Researcher: Here are the two chains, starting with the target.
Target, the co-chaperone DjlA N-terminal domain-containing protein from a Marinimicrobia bacterium: MDNQPEMTPLEAVTHLFVCLILADGRMDFEEREAWADAITELFPNHTEGRAVDFMQDASRTILMMDSFGRRNYAVGLCSMIKAHFSDDDLQNKFGPKVASLVEADGMVFSSEKEMVEDIEKELGIKITLED
Starting binder, a nanobody: QVQLQESGGGLVQAGGSLRLSCAASGTTLRIYAMGWYRQAPGKERELVAGINDNGSTKYADSVKGRFTISRDNAKNTVYLQMNSLKPEDTAVYYCAVYIDLDVSRFLLRQYWGQGTQVTVSS

Folding the sequences together gives this model.
């Protein structure tokens, strides 16, 4: 019997955001704040301490992956996220927050663009990034 | 200012061993994770081995069973014991550390060493 604990939606979103943040190996203040803004909008009743715990756990997991592993992990997280949000919320709330996160440092790496494309496919949304 | 001092690289024959060391200095902040990456000619930089603050480790498939990562928290030093070396292990090896700059907000910053050459001759 496979009794792996199901991730909460907050946990899944946090892990996905960390996949994007750590693409260049850094978690700058602007990216950390972009994540915080996203979870506040998406999960207005979240507990701050719990969210920070999820961020630390995500970082432990994701730092130990290569780029291929991170991309596959992000795709797997999308199924849990899709199950939680309506199509309208995915397109009009979640998508813009991913865009804000990726653009927070003023640069968009090619690995981030590829991961965003995977997210678009898995969630059925369009995420517009500036060059 | 955080500084990483790498040592232990060099030339070794296939089947031989090397031990890499990387000491982090210039900080009293929590070192969240430490690891080794490598970049071979014509290839992208890849994770070789990593070790978290809780002692959990991860290895690239190509080095499992041959390489061992460890850390000495008292010295802020990470080690990579490389056994049964092969010519395909030839690369510049980079130490990386992740430091939590603000415990209340969990702001990670990655720092890199300058790299040490490992060359494995056949």
């Amino acid at each position: 019997m496979d009794n792996q604990p199901e991730m909460t939606p907050l946990e899944a979103v946090t892990h996905l955001f960390v996949c994007l943040i750590l693409a260049d190996g850094r978690m700058d203040f602007e990216e950390r704040e972009a994540w915080a803004d996203a979870i506040t909008e998406l999960f207005p009743n979240h507990t701050e301490g719990r969210a920070v715990d999820f961020m630390q756990d995500a970082s432990r997991t994701i730092l130990m992956m290569d780029s291929f592993g991170r991309r596959n992990y992000a795709v797997g997280l999308c199924s849990m996220i899709k199950a939680h949000f309506s199509d309208d919320d995915l397109q009009n709330k979640f998508g813009p927050k991913v865009a804000s996160l990726v653009e927070a440092d003023g640069m968009v790496f090619s690995s981030e663009k590829e991961m965003v494309e995977d997210i678009e496919k898995e969630l059925g949304i369009k995420i517009t990034l500036e060059d | 200012q955080v500084q990483l001092q790498e040592s232990g690289g060099g030339l070794v024959q296939a089947g031989g061993s090397l031990r890499l060391s990387c000491a982090a200095s210039g900080t009293t902040l929590r070192i969240y994770a430490m690891g080794w990456y490598r970049q071979a000619p014509g290839k992208e930089r890849e994770l070789v081995a990593g070790i978290n603050d809780n002692g959990s480790t991860k290895y690239a498939d190509s080095v499992k069973g041959r390489f061992t990562i460890s850390r000495d928290n008292a010295k802020n030093t990470v080690y990579l014991q490389m056994n049964s070396l092969k010519p395909e292990d030839t690369a510049v090896y980079y130490c990386a550390v992740y430091i939590d700059l603000d415990v209340s907000r969990f702001l990670l910053r990655q720092y890199w060493g300058q790299g040490t050459q490992v060359t494995v001759s056949s």
Residues are counted straight along each chain, not by an antibody scheme. Where does the binder sit?

Modeller: Every structure and every ranking we discuss is a model's prediction, not a laboratory measurement. In the modelled complex, the nanobody covers a patch built from target helices and the loops beside them. Greasy target residues (Leu22, Phe29, Leu63, Met64) lie among charged ones: Arg26, Arg32 and Arg60 are positive, Asp28, Glu33 and Asp66 negative. The binder's long CDR3 covers Gly25 to Arg32 and reaches Gln56, Ser59 and Leu63. CDR1 and CDR2 lie mostly over Arg60 and Met64.

Researcher: Start near the end of CDR3, where binder Gln110 rests against target Gly25. What does Gln110→Phe do?

Modeller: It is predicted to bind worse, so the parent sequence stays as it is. Gln110 makes a small contact with Gly25, whereas the model cannot place Phe110 with any confidence. A likely reason is size: a bulky ring may not fit where glutamine does.

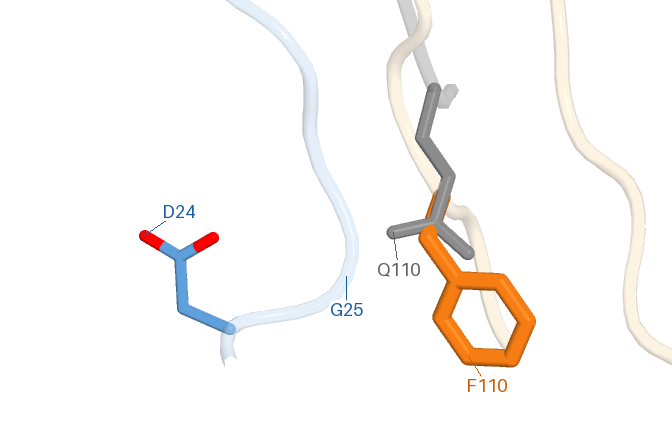
Gln110→Phe in close-up, with the old side chain in gray, the new one in orange, and target residues Asp24 and Gly25 in blue. Each close-up shows one of several predicted models, with close polar atoms joined by dashes; only those that persist from model to model count as bonds in the text.

Researcher: Binder Arg105, also in CDR3, touches target Phe29, and its backbone hydrogen-bonds to Arg32. What about Arg105→Tyr?

Modeller: This variant outperforms the parent in silico, and Tyr105 is carried forward. The backbone hydrogen bond to Arg32 survives. The new side chain lies against both Phe29 and Arg32 and adds a hydrogen bond to Glu33, although neighbouring Leu107 loses its contact with Phe29. Presumably an aromatic ring suits Phe29 better than a charged chain does, and it also removes a positive charge from beside Arg32.

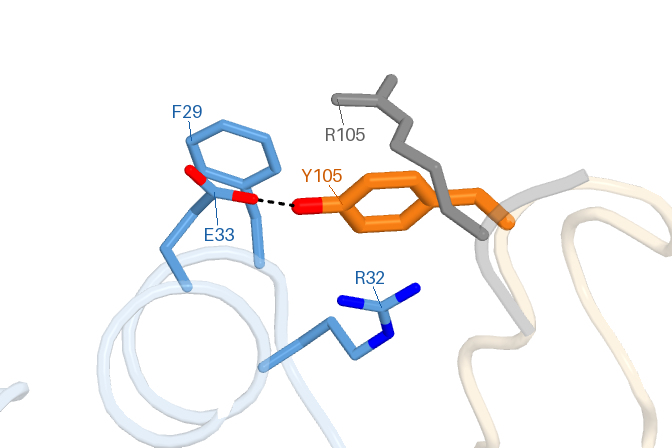
Arg105→Tyr, drawn with target residues Phe29, Arg32 and Glu33.

Researcher: Now a double variant in the same loop: Tyr105→Gln with Leu108→Gln. Leu108 holds target Met27 through a backbone-to-backbone hydrogen bond.

Modeller: The pair ranks far lower than the parent sequence and is dropped. Neither glutamine settles into a position the model trusts, so the contacts of Tyr105 with Phe29, Arg32 and Glu33 can no longer be counted on, nor can the Met27 bond. Two polar chains replacing an aromatic and a greasy one probably suit this surface poorly, but the variant cannot say which mutation costs more.

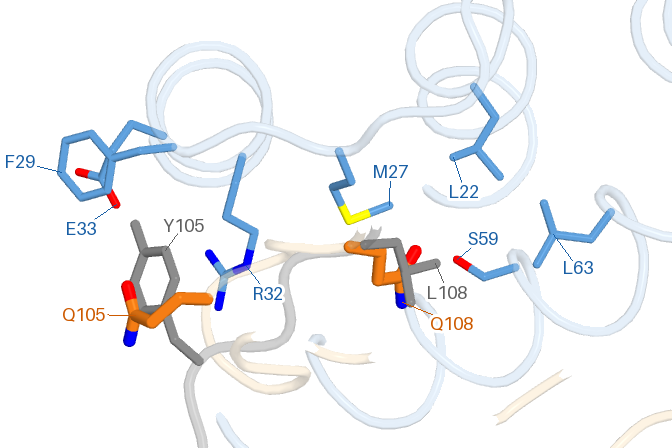
Tyr105→Gln and Leu108→Gln laid onto the earlier design's pose, near target residues Met27, Phe29, Arg32 and Leu63.

Researcher: Next, one mutation in CDR2 and one in CDR3: Asn52→Leu and Tyr98→Trp. Asn52 sits at target Arg60, Tyr98 at Gly25 and Leu63.

Modeller: Together they are predicted to bind better, and both are kept. Asn52 gives up a side-chain hydrogen bond to the backbone of Arg60; Leu52 instead lies against Arg60 and Met64. Trp98 stays on Leu63 and gains a side-chain hydrogen bond to the backbone of Gly25. Larger greasy surfaces facing Met64 and Leu63 are a reasonable explanation, though the gain belongs to the pair.

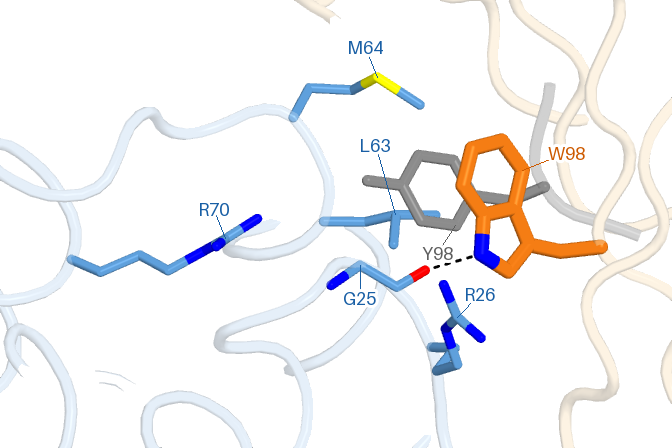
Tyr98→Trp beside target residues Gly25, Leu63 and Met64.

Researcher: Binder Asp100 is in CDR3 but has no steady contact with the target. Does Asp100→Leu matter?

Modeller: It ranks higher than the parent sequence, so Leu100 joins it. The contacts don't explain this directly, because Leu100 touches nothing on the target either. What changes is elsewhere: framework residues Tyr37 and Leu47 now meet Asp66, Leu47 partly through a backbone hydrogen bond. Tyr32, in CDR1, loses its contact with Ser59 and its hydrogen bonds to the backbones of Gln56 and Arg60. An indirect shift in the binder's pose is possible, but that is only a guess.

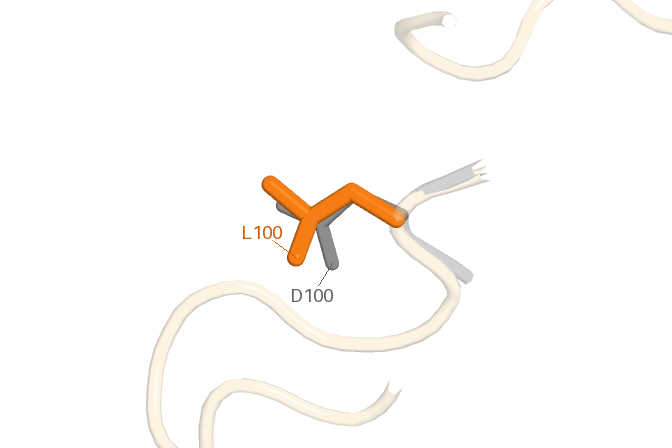
Asp100→Leu, with the old binder laid onto the new pose; no target residue is close enough to be drawn.

Researcher: Leu107, in CDR3, now lies against target Asp28 and Phe29. With an acid that close, what does Leu107→Lys do?

Modeller: It is predicted to be damaging, and leucine stays. Lys107 only grazes Met27 and Asp28 and loses Phe29 altogether. The opposite charge near Asp28 apparently does not make up for the lost greasy contact.

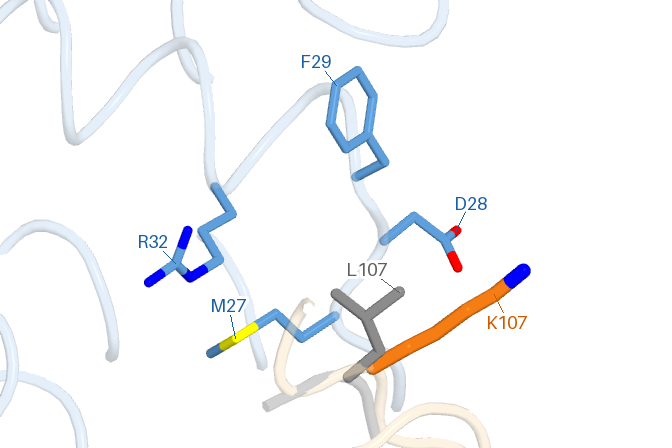
Leu107→Lys, shown with target residues Met27, Asp28, Phe29 and Arg32.

Researcher: And a double variant here, Leu107→Arg with Leu108→Ala?

Modeller: It underperforms the parent by a wide margin in silico and is not adopted. The model finds no dependable position for either new residue, leaving the Asp28 and Phe29 contacts and the Met27 backbone bond in doubt. Both mutations remove greasy surface, which may be the shared problem, but their separate costs are unknown.

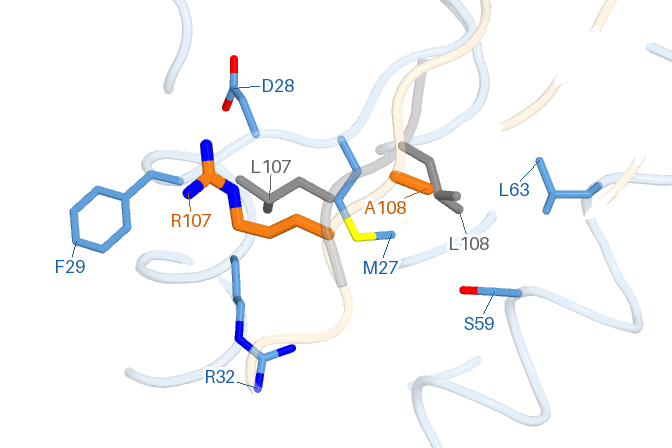
Leu107→Arg and Leu108→Ala, with target residues Met27, Asp28, Phe29 and Leu63.

Researcher: Move to CDR2. Binder Lys58 lies along target Met64. What happens with Lys58→Ser?

Modeller: The variant is predicted to bind worse, so lysine remains. Ser58 still touches Met64 and even gains a side-chain hydrogen bond to its backbone. Tyr105 also regains Arg32 and Glu33. Against that, Tyr37 loses Asp66, Leu47 swaps its backbone bond to Asp66 for contact with Met64, and Leu107 leaves Phe29. The weakened hold on Asp66 may account for the drop.

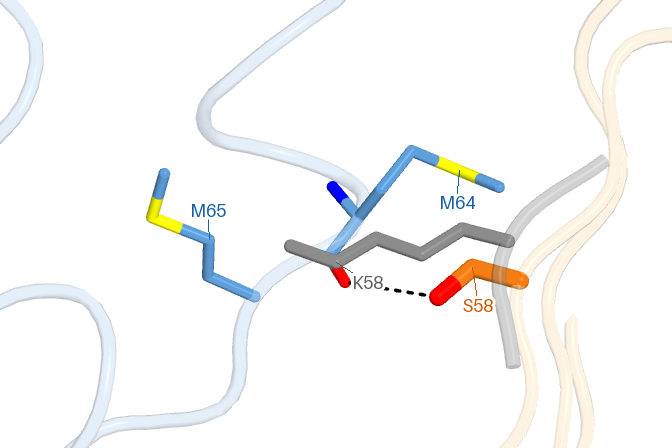
Lys58→Ser, near target residues Met64 and Met65.

Researcher: Try a greasy chain there, alongside a CDR3 mutation: Lys58→Leu with Arg109→Tyr. In the current pose, Arg109 sits close to target Arg26, a like charge.

Modeller: This pair ranks far lower, and neither mutation is kept. Leu58 still covers Met64, and Tyr109 lies against Arg26, which looks sensible on paper. Tyr32, Trp98 and Tyr105 even pick up contacts with Arg60, Gly25 and Arg32. Yet Tyr37 and Leu47 both lose Asp66 entirely. Tyrosine also lacks the positive charge that let Arg109 pair with Asp28 in the starting design, a plausible part of the cost, though the two mutations are not separated.

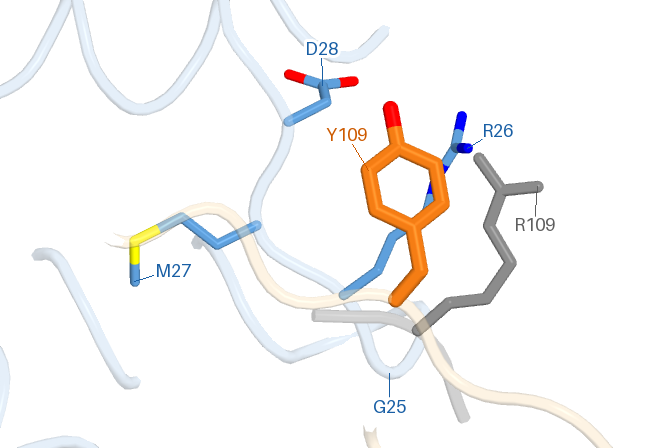
Arg109→Tyr, with target residues Gly25, Arg26, Met27 and Asp28.

Researcher: Back to Gln110, which now shares a backbone-to-backbone hydrogen bond with target Gly25 as well as touching it. What does Gln110→Glu do?

Modeller: It is predicted to be strongly damaging, so glutamine stays. Glu110 keeps both contacts with Gly25, and Tyr105 and Leu107 gain some around Arg32 and Glu33, but Tyr37 and Leu47 let go of Asp66. The size is almost unchanged, so the new negative charge is the likelier culprit, perhaps because target Asp24 is next to Gly25.

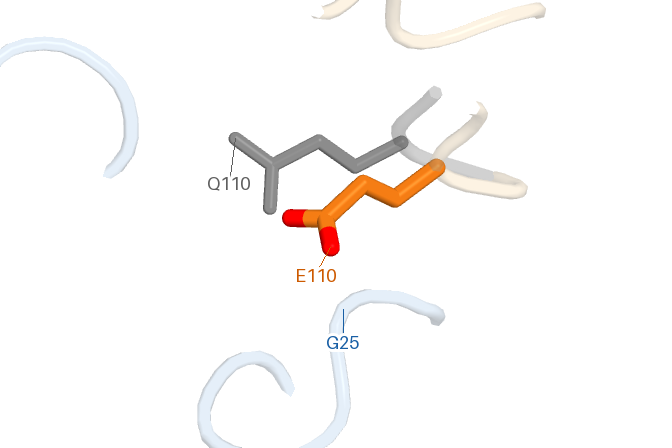
Gln110→Glu beside target residue Gly25.

Researcher: Leu107 again, this time with an aromatic: Leu107→Phe, facing target Phe29.

Modeller: The variant ranks lower than the parent sequence, which keeps its leucine. Phe107 holds Asp28 and Phe29 and adds Arg32, so locally it gains. However, Tyr105 loses Phe29 and Leu52 loses Arg60. The larger ring may be crowding Tyr105 away from a surface they would have to share.

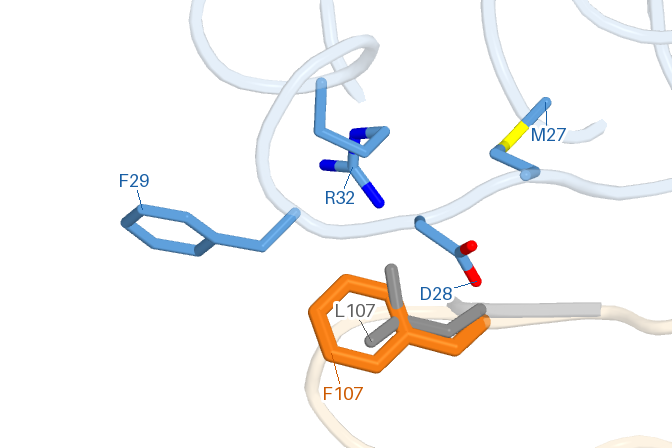
Leu107→Phe, with target residues Met27, Asp28, Phe29 and Arg32.

Researcher: Gly50, at the start of CDR2, only just reaches target Met64. Could a side chain fill in there, as in Gly50→Tyr?

Modeller: The prediction is far worse binding, and glycine is retained. The model has no trustworthy placement for Tyr50, so no new contact can be claimed. Glycine has no side chain at all, and a large ring probably has too little room at this spot.

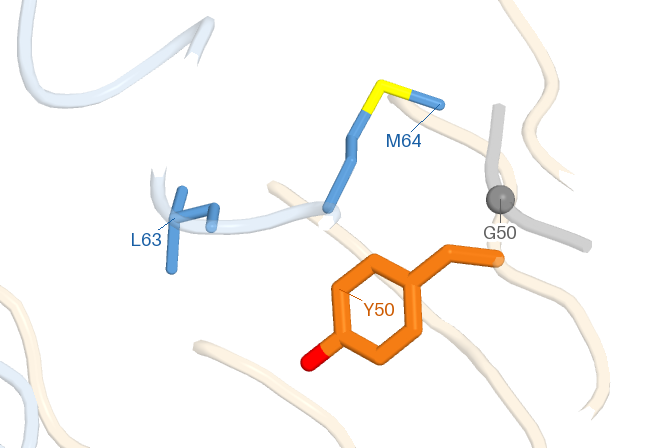
Gly50→Tyr, near target residues Leu63 and Met64.

Researcher: Next, Tyr32→Phe in CDR1 with Phe106→Arg in CDR3. Tyr32 hydrogen-bonds to target Arg60 and covers Arg60 and Leu63; Phe106 lies on Gln56 and Ser59.

Modeller: Together they are predicted to bind far worse, and the parent sequence is unchanged. Phe32 still covers Arg60 and Leu63, and adds Ser59, but has no hydroxyl with which to hydrogen-bond to Arg60. Arg106 leaves Ser59, reaches Val52 and Met55, and hydrogen-bonds to Gln56. Tyr37 and Leu47 also lose Asp66. That missing hydrogen bond may contribute, but the blame cannot be divided between the two.

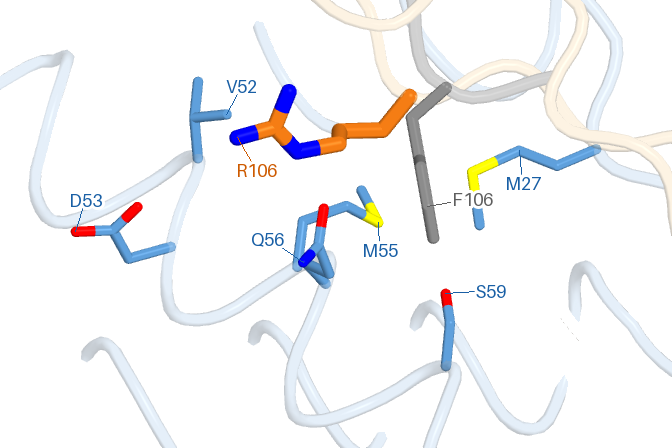
Phe106→Arg, drawn with target residues Val52, Met55, Gln56 and Ser59.

Researcher: Another pair: Lys58→Asn in CDR2 and Trp98→Tyr in CDR3. Trp98 now touches target Leu22, Gly25 and Leu63.

Modeller: This variant underperforms heavily in silico, so both original residues stay. Asn58 remains on Met64 and adds a side-chain hydrogen bond to its backbone. Tyr98 keeps Gly25 and Leu63 but no longer reaches Leu22, in line with its smaller ring system. The framework contacts with Asp66 weaken too: Tyr37 loses its own and Leu47 its backbone bond. How much each mutation costs is not resolved.

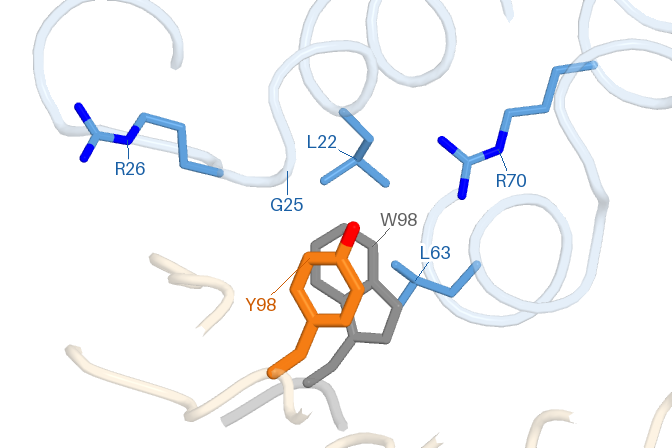
Trp98→Tyr, with target residues Leu22, Gly25 and Leu63.

Researcher: What about Ser56→Trp in CDR2 with Leu108→Ile in CDR3? Ser56 hardly meets target Met64.

Modeller: The pair is predicted to bind worse and is set aside. Trp56 makes only a marginal contact with Arg60, little return for so large a side chain. Ile108 keeps the backbone bond to Met27 and gains contact with Leu63. Tyr37 loses Asp66, but overall the contacts give no clear reason for the drop.

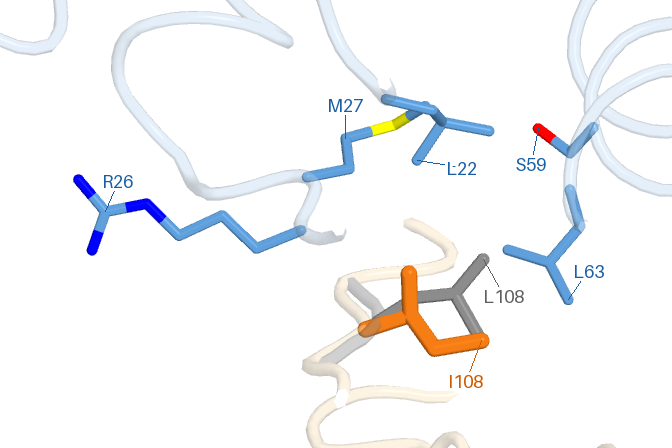
Leu108→Ile, near target residues Met27, Ser59 and Leu63.

Researcher: Staying in CDR2, consider Asn54→Asp with Ser56→Pro. Asn54 has no steady partner on the target.

Modeller: This variant outperforms the parent sequence in silico, and both mutations are carried forward. Asp54 forms a salt bridge with Arg60, while Pro56 lightly brushes Arg60 and Met64. Opposite charges meeting at Arg60 offer the simplest explanation, though proline's share is untested.

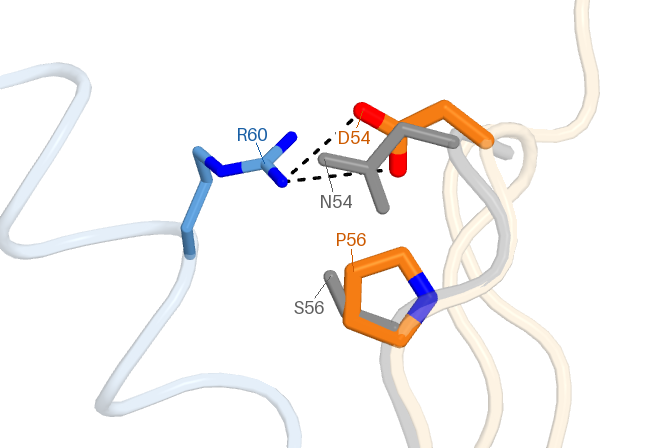
Asn54→Asp and Ser56→Pro, shown with target residue Arg60.

Researcher: Return to Lys58 with the largest side chain available: Lys58→Trp, over target Met64.

Modeller: It ranks far lower, and lysine holds its place. Trp58 stays on Met64 and hydrogen-bonds to its backbone through the side chain, while Leu47 gains Met65. In exchange, Tyr37 loses Asp66, Leu47 loses its backbone bond there, and Trp98 loses a hydrogen bond to the backbone of Leu63. The bulk of tryptophan may be disturbing these neighbours.

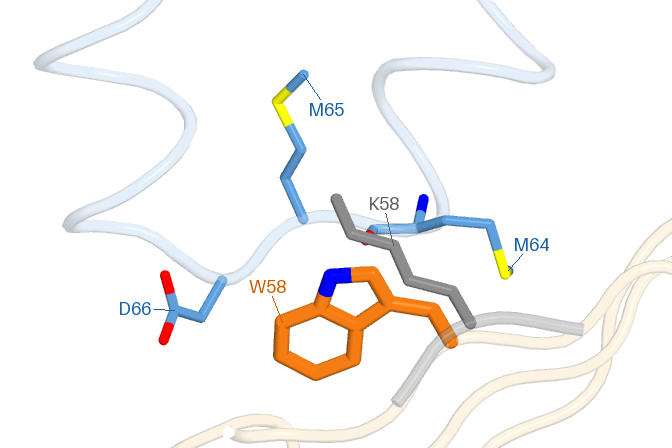
Lys58→Trp, with target residues Met64, Met65 and Asp66.

Researcher: And Trp98→Phe with Arg109→Tyr, both in CDR3? Arg109 now forms a salt bridge with target Asp28.

Modeller: The pair is predicted to be severely damaging, and the parent sequence stands. Phe98 keeps Gly25 and Leu63 but loses Leu22 and the side-chain hydrogen bond to the backbone of Leu63. Tyr109 touches Arg26 and Asp28 without the salt bridge, since it carries no positive charge. Tyr37 also loses Asp66. Either change could matter, and they are not tested apart here.

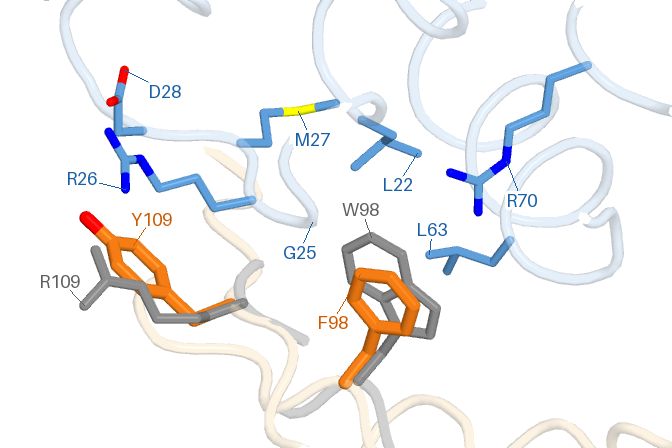
Trp98→Phe and Arg109→Tyr, with target residues Leu22, Gly25, Arg26, Asp28 and Leu63.

Researcher: So which sequence comes out on top, and how does it compare with the start?

Modeller: The best design carries Leu52, Asp54, Pro56, Trp98, Leu100 and Tyr105, and is predicted to bind far better than the starting nanobody. Whether it binds in reality is unknown.
Best design: QVQLQESGGGLVQAGGSLRLSCAASGTTLRIYAMGWYRQAPGKERELVAGILDDGPTKYADSVKGRFTISRDNAKNTVYLQMNSLKPEDTAVYYCAVWILLDVSYFLLRQYWGQGTQVTVSS

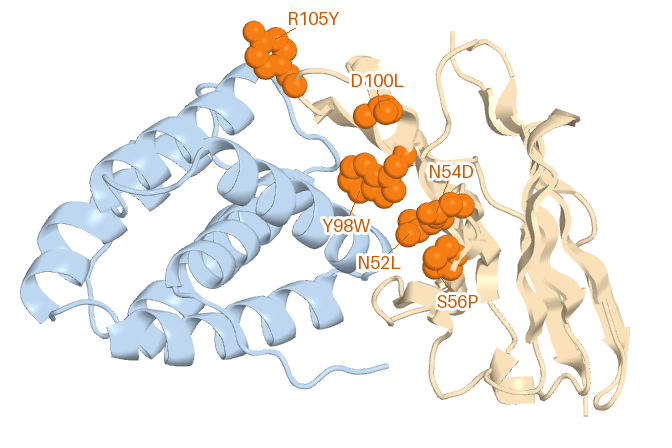
The whole final complex, with the target in pale blue, the binder in pale orange, and the side chains that differ from the start as orange spheres.

Researcher: What does this target want from a binder, then?

Modeller: The predictions favor a mostly greasy and aromatic CDR3 with a few well-placed polar and charged residues. At 105, tyrosine suits Phe29 and Arg32 better than arginine does. Position 107 wants leucine: lysine loses Phe29, and phenylalanine seems to crowd its neighbour. Leucine is also favored at 108, though every alternative there was tested in a pair. Tryptophan at 98 covers Leu22, Gly25 and Leu63, and smaller aromatics look weaker, again only in pairs.

Charge should match the partner. Arg109 can pair with Asp28, and Asp54 with Arg60, though neither effect is isolated. Gln110, beside Gly25, should be neither bulky nor negative.

In CDR2, the predictions favor leucine at 52, with the evidence shared with Trp98, and lysine at 58. Serine and tryptophan at 58 each rank lower on their own, and leucine and asparagine do so in pairs. All four still touch Met64, yet all disturb the framework's contacts with Asp66, so a good local contact is not enough. Gly50 should stay small. Tyr32 and Phe106 are best left alone, on evidence from a single double variant. Leu100 helps without touching the target, for reasons the contacts leave open.